Mutating a nanobody against a molybdenum cofactor carrier

The target is a molybdenum cofactor carrier from Geobacteraceae, possibly a single domain of it: MMLKKVISGGQTGVDRAGLDAAMDAGIPVGGCCPKGRKSEDGTIPDIYPLQELSTTQYHIRTEKNVVESDGTLILNKGPLTQGTKATYEYTQQHHKAYLIVQLDAEQMIDPAQVVRWIEGQQIRVLNVAGPRESKFPEGIYREASLYLGKVFSMLKEDH

The starting nanobody, numbered sequentially along its chain, is: QVQLQESGGGLVQAGGSLRLSCAASGSLFGLLAMGWYRQAPGKQRELVAAITKGGVTNYANSVKGRFTISRDNAANTVYLQMNSLKPEDTAVYYCNVFLFNYSGKHKNYWGQGTQVTVSS

A model of the two together, with the target as the first chain:
């Protein structure tokens, strides 16, 4: 398997789903989080092997995770806003590979297409990003976890 | 229902070594990580070391270079090798198992604890 590691910022929603789905698939995880291990649900549990930065600012953590990855996978619903938009802008600024999966699109990119993108871009370190859980009344964590579970399962089966 | 069986604690002189082990049984669907926490008298429980299903380890700063977490190939037993023990390492050590499911409910399961006492 070409993919060696999945990273995120450890926030609720898509960040946490990325870590959890990768860990469940037996894929190494990591990434950076703000000083104090901040997230909207409180302190990110210590069991997640994230590097705590010296700053409390989310955007610095976000930029570092983009820069230190080979590509960023964004799972999104609705328009790109706030931290998810910032992630996209950092991929543009730093000329990093990215893919946006719009989970609410009629013709959603399917997991096999994500696998082909990961392989085609030769991504060894994948950054996972998207909205936090509170952005939507129904959340996004479950949806993202199921989607990423399929992606990572397909990667493991081919190798 | 997850059950955790810890062993390996005891009394040891400063500079000595102990090896803790923890065997997990029961329903382990959704296992994300296993680890060791400790609690000294009058202090909060703190993470000592953890290992993810994918083998990534992390350690408290106070134990880096002295303690090593590992697991066997069955993935249900975790070990903590504790070298160069100091009196400050004296605590009850707890095995932890961290599980999730797609409903988003994550569960922590804890062992009964094993005493480690380091004499000066």
């Amino acid at each position: 398997m070409m993919l060696k590691k999945v990273i995120s910022g450890g926030q609720t929603g898509v960040d946490r789903a990325g870590l959890d789905a990768a860990m469940d698939a037996g894929i190494p995880v990591g990434g950076c989080c703000p000083k104090g291990r901040k997230s909207e649900d409180g302190t990110i549990p210590d069991i997640y092997p994230l590097q705590e930065l010296s700053t409390t600012q989310y955007h610095i953590r976000t930029e570092k995770n983009v820069v230190e990855s080979d590509g960023t996978l964004i799972l999104n619903k609705g328009p790109l806003t706030q931290g998810t938009k910032a992630t996209y802008e950092y991929t543009q600024q730093h000329h990093k590979a990215y893919l946006i999966v719009q989970l609410d699109a009629e013709q959603m990119i399917d997991p096999a297409q994500v696998v082909r993108w990961i392989e085609g871009q030769q991504i060894r370190v994948l950054n996972v990003a998207g909205p936090r859980e509170s952005k939507f009344p129904e959340g996004i964590y479950r949806e993202a976890s199921l989607y990423l579970g399929k992606v990572f399962s397909m990667l493991k089966e081919d190798h | 229902q997850v059950q955790l069986q810890e062993s390996g604690g005891g009394l040891v002189q400063a500079g000595g070594s102990l090896r803790l082990s923890c065997a997990a049984s029961g329903s382990l669907f959704g296992l994300l990580a296993m680890g060791w926490y400790r609690q000294a008298p009058g202090k909060q429980r703190e993470l000592v070391a953890a290992i993810t299903k994918g083998g990534v380890t992390n350690y408290a700063n106070s134990v880096k270079g002295r303690f090593t977490i590992s697991r066997d190939n069955a993935a249900n037993t975790v070990y903590l090798q504790m070298n160069s023990l100091k009196p400050e390492d004296t605590a009850v050590y707890y095995c932890n198992v961290f599980l999730f499911n797609y409903s988003g409910k994550h569960k922590n399961y804890w062992g009964q604890g094993t005493q480690v006492t380091v004499s000066s």

All structures and binding effects described here are computed, not measured.

The first step, L32R in the binder's CDR1, gives a large predicted loss. Leu32 rests against the target's helical Asp20, Met23 and Asp24. Arginine forms salt bridges to both aspartates and a hydrogen bond to target Tyr141, but leaves Met23, and several contacts elsewhere change. The new bonds look favorable, so the contacts don't readily explain the loss.

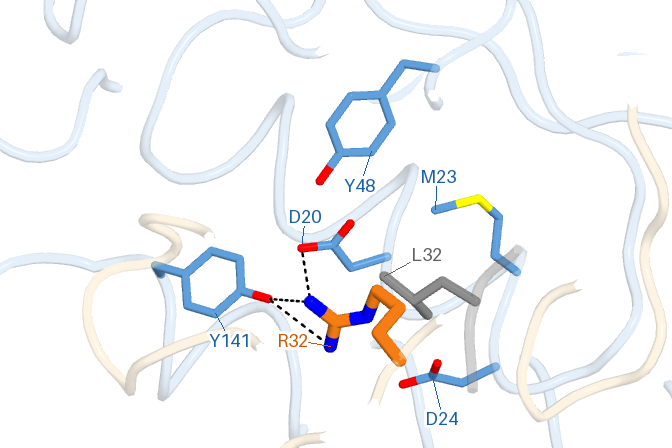
L32R near target Asp20, Met23, Asp24 and Tyr141, with the old side chain gray, the new one orange and target residues blue. Dashes in these pictures mark polar contacts in a single prediction; a bond that most other predictions lack is treated as absent in the text.

Back on the starting design, the CDR3 mutations F98N, Y102G and H106Y rank far worse. The original rings lie against the target: Phe98 on Ile47 and Tyr48, Tyr102 on Ser145 and Leu146, and His106 on Asp20 and Tyr141. The variant cannot be placed reliably, and no single mutation can be blamed.

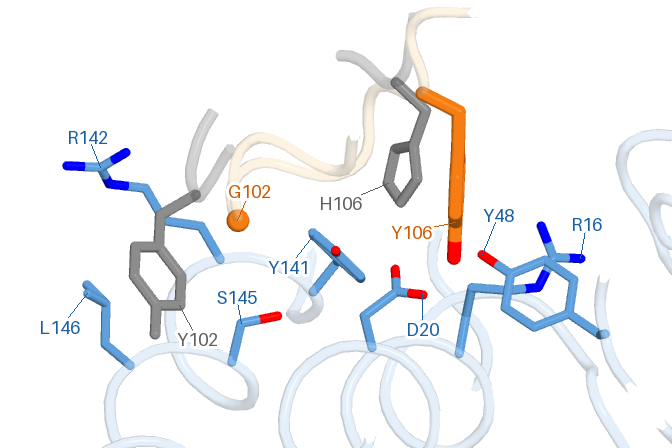
H106Y and Y102G overlaid on the earlier pose, near target Asp20, Tyr141, Ser145 and Leu146.

F98K alone also brings a large predicted loss. It puts a charge where the binder's ring meets target Ile47 and Tyr48, and no dependable binding mode emerges. That patch probably needs a large nonpolar partner.

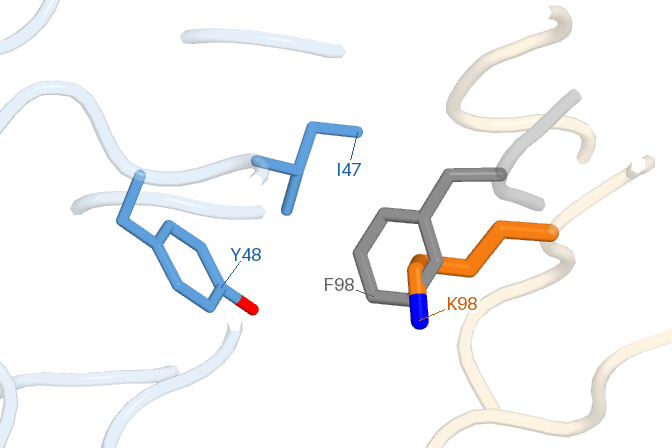
F98K beside target Ile47 and Tyr48.

With V56S, F98G and H106Y, the nanobody ranks far worse. Besides deleting the Phe98 ring, this step shrinks CDR2's Val56, which touches target Pro28 and Pro49, and replaces the histidine that hydrogen-bonds to target Asp20. The new contacts are uncertain.

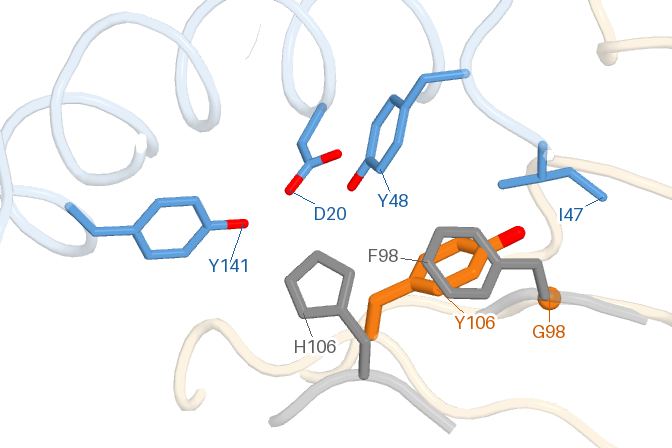
H106Y and F98G overlaid on the earlier pose, with target Asp20, Ile47, Tyr48 and Tyr141.

Combining A33L, Y102S and H106F produces a large predicted loss. CDR1's Ala33 sits against target Ile47, where leucine may be too bulky, and phenylalanine cannot supply histidine's hydrogen bond to target Asp20. Without a trustworthy model of the complex, both explanations are guesses.

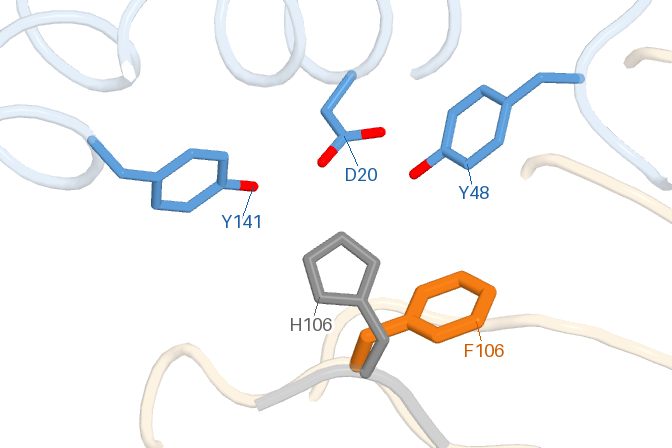
H106F overlaid on the earlier pose, near target Asp20, Tyr48 and Tyr141.

S103E, in CDR3, leaves the ranking about level. Serine has no consistent partner, while glutamate forms a salt bridge with target Arg142. The pairing may only repay the cost of drawing two charges out of water. The starting sequence remains the working design.

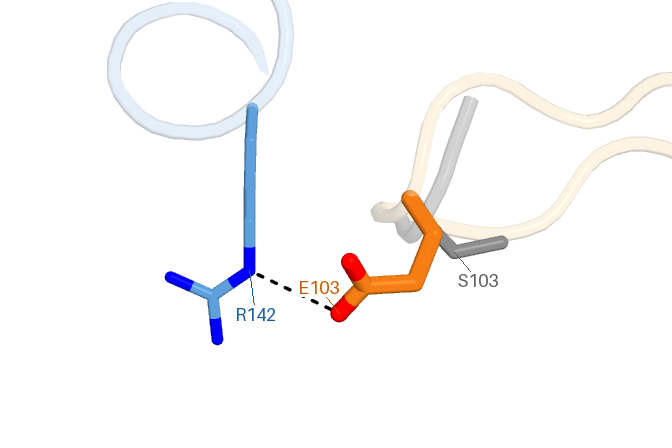
S103E beside target Arg142.

The next step, L32V, N96P and Y102W, ranks far worse. It shortens the binder side chain lying on target Met23 and enlarges the one on Ser145 and Leu146. Binder Asn96 only grazes target Ile47, but proline there could distort the base of CDR3. The variant finds no convincing placement.

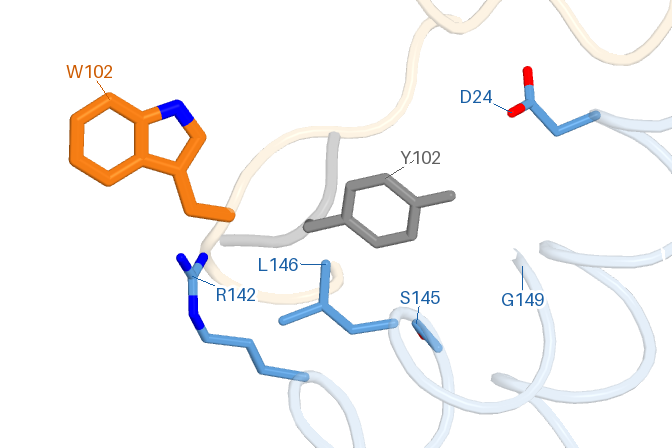
Y102W overlaid on the earlier pose, near target Arg142, Ser145 and Leu146.

G104E, in CDR3, yields a predicted gain. Glycine only brushes target Tyr141, whereas glutamate lies against the target's Thr12, Glu133 and Tyr141 and hydrogen-bonds to the Gly13 backbone. Binder Lys53 also picks up target Gly26. The added contact seems to outweigh the nearby negative charge of Glu133, and G104E joins the working design.

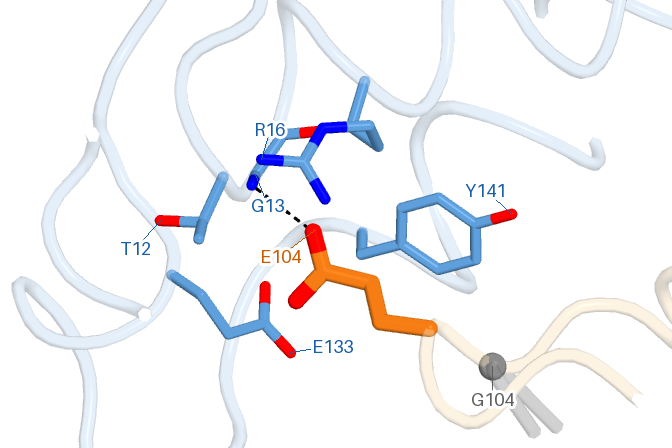
G104E among target Thr12, Gly13, Glu133 and Tyr141.

L31D, L32I and the reversal E104G together cause a large predicted loss. The glutamate's contacts are given up, and binder position 31, at the edge of target Asp24, takes a negative charge that could repel it. The modelled complex is too uncertain to confirm this.

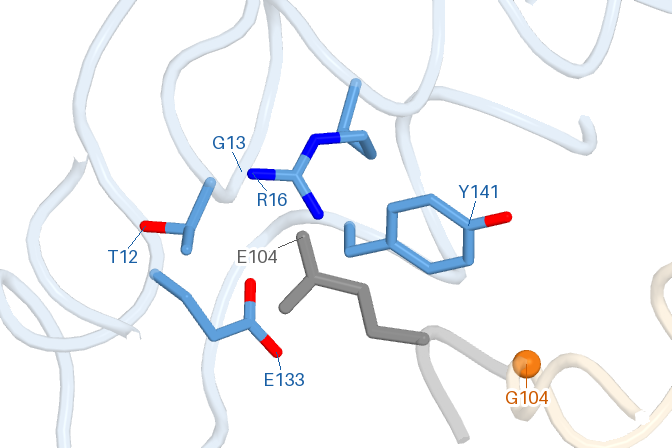
E104G overlaid on the earlier pose, with target Thr12, Gly13, Glu133 and Tyr141.

A variant carrying G54F, S103M and H106W ranks far worse. In the working design, Gly54 skims the target's Gly26 to Pro28 loop, and His106 hydrogen-bonds to target Asp20 and Tyr48. All three mutations add bulk, so crowding is plausible, though there is no reliable structure to check.

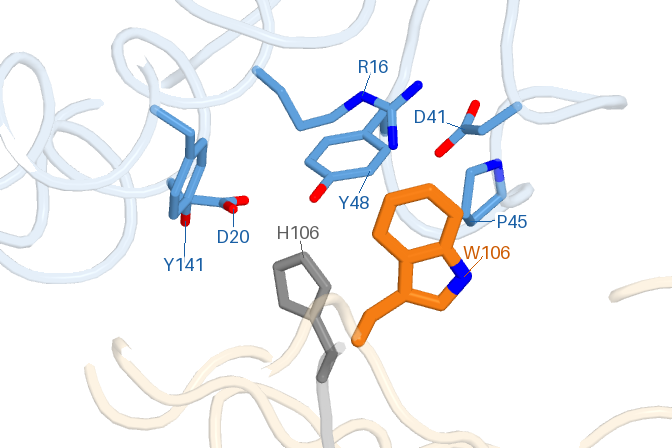
H106W near target Asp20, Pro45, Tyr48 and Tyr141.

For G54R, N58Y and F98T, the result is a large predicted loss. Binder Asn58 hydrogen-bonds to the backbone of target Asp46, which a much longer tyrosine is unlikely to reproduce, and the Phe98 ring is gone again. How this variant would sit is unresolved.

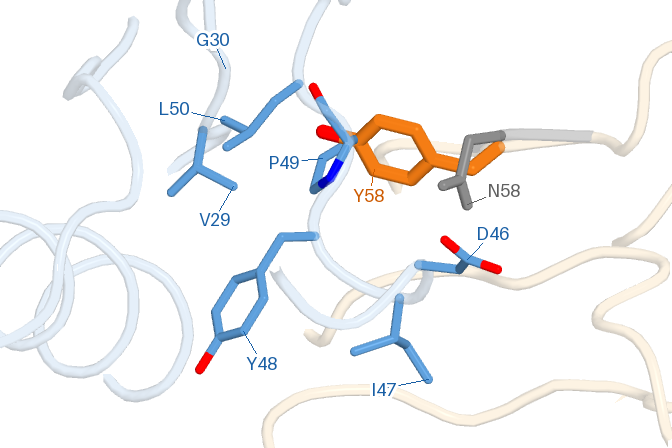
N58Y overlaid on the earlier pose, near target Asp46, Ile47 and Pro49.

L32K, K53S and E104G together rank better. Lys32 forms a salt bridge with target Asp24, as Lys53 did before, while the smaller Ser53 hydrogen-bonds to that aspartate. The nanobody shifts: its Thr52 and Gly54 now hydrogen-bond to the backbone of target Met23, while its Thr52 and Val56 leave target Pro49. This new seating may make up for losing Glu104. Since arginine alone at position 32 fared badly, positive charge there is evidently not enough, and the change at 53 may matter. All three mutations carry forward.

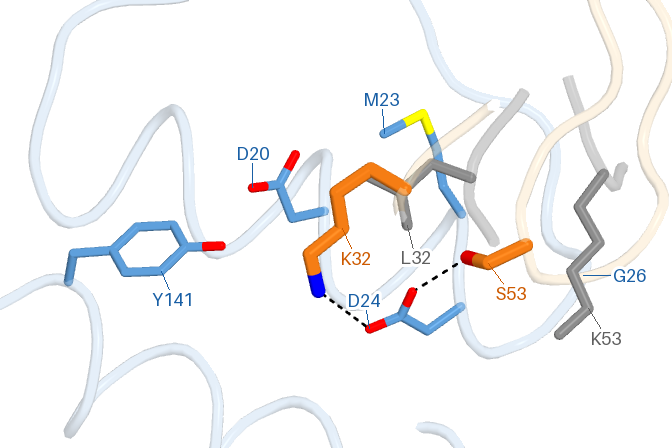
L32K and K53S beside target Asp20, Met23 and Asp24.

From there, G54R, F98L and Y102G give a large predicted loss. Binder Gly54 now bonds backbone to backbone with target Met23, perhaps leaving little room for a side chain. Leucine may also cover target Pro45, Ile47 and Tyr48 less well than phenylalanine. No credible arrangement is found for the variant.

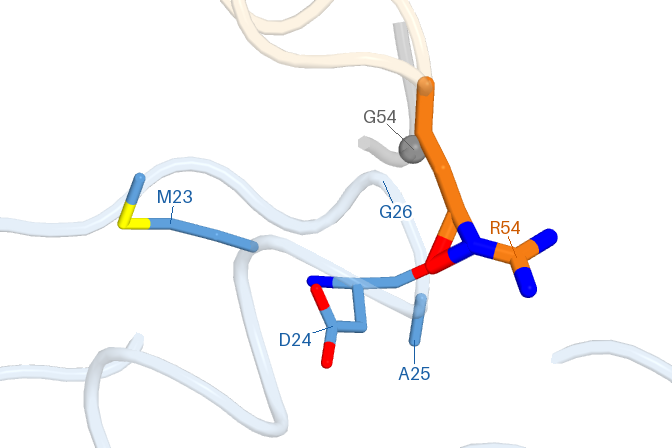
G54R near target Met23, Asp24, Ala25 and Gly26.

The set G54I, F100Y and G104V ranks far worse. It replaces the same close-fitting glycine and adds a hydroxyl to binder Phe100, which lies on target Tyr141 and Arg142. Position 54 is a reasonable suspect, but it isn't tested alone and the new geometry is unclear.

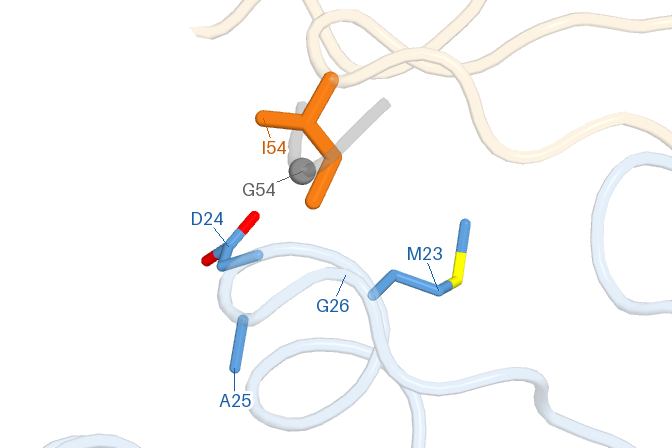
G54I near target Met23, Asp24, Ala25 and Gly26.

T57P, F100K and Y102F deliver a predicted gain. Lys100 keeps contact with target Tyr141 and adds a salt bridge to Asp20 and a hydrogen bond to Tyr48, despite the target's positive Arg16 nearby. Binder His106 gives up those three partners and settles on target Pro45. Phe102 leans on target Arg142, where Tyr102 made a backbone hydrogen bond, and framework Tyr37 gains a hydrogen bond to target Asp46. Position 57 has no lasting contact before or after. Lys100 offers an appealing explanation, but the gain belongs to the trio, which enters the working design.

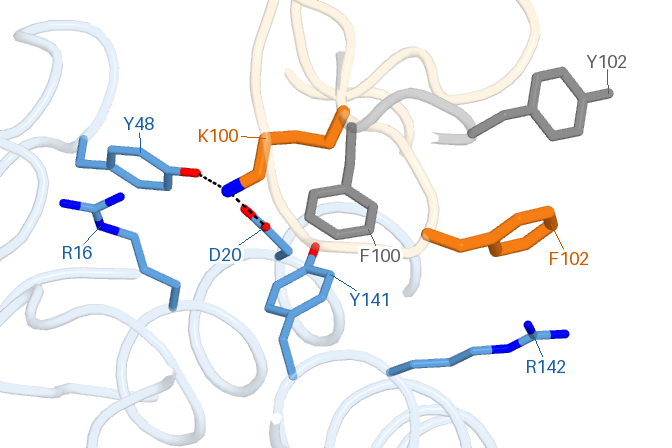
F100K and Y102F among target Arg16, Asp20, Tyr48, Tyr141 and Arg142.

With L31Y, K32I and T52L, the design ranks far worse. Ile32 still touches target Asp20 but loses the salt bridge to Asp24. Leu52 contacts target Met23 and Ile47 but lacks threonine's hydrogen bond to the Met23 backbone, and binder Tyr37 loses its bond to target Asp46. Although binder Lys100 now reaches Asp24, nonpolar contact appears a poor substitute for the lost bonds.

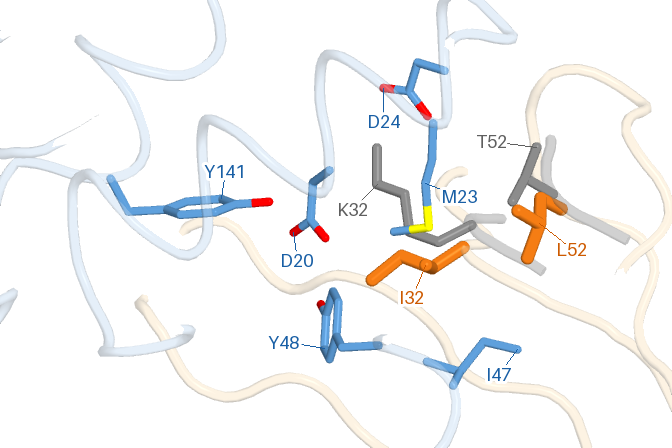
K32I and T52L near target Asp20, Met23, Asp24 and Ile47.

The best design overall carries L32K, K53S, T57P, F100K and Y102F. It ranks far better than the start and has a confidently predicted interface: QVQLQESGGGLVQAGGSLRLSCAASGSLFGLKAMGWYRQAPGKQRELVAAITSGGVPNYANSVKGRFTISRDNAANTVYLQMNSLKPEDTAVYYCNVFLKNFSGKHKNYWGQGTQVTVSS

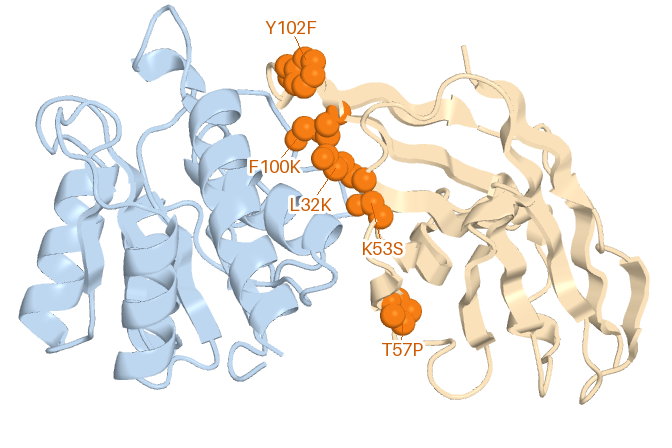
The final complex, with the target pale blue, the binder pale orange and side chains that differ from the start as orange spheres.

The predictions favor a binder that meets the target's acidic helix with well-placed polar groups: lysine at 100 for target Asp20, and lysine at 32 with serine at 53 for target Asp24. Threonine at 52 and glycine at 54 hold the target's Met23 backbone. These preferences come from combined mutations, so they are best treated as sets. On the target's Pro45 to Tyr48 loop, the models favor phenylalanine at binder position 98, supported by the nonpolar Ala33, Leu47 and Ala50 and a hydrogen bond from Tyr37.

The clearest things to avoid are lysine at 98 and arginine alone at 32, each a large predicted loss by itself. Other replacements of Phe98, bulky residues at 54 and larger rings at 106 also look unfavorable, though they appear only in combinations. An extra salt bridge does not by itself promise a predicted gain on this target.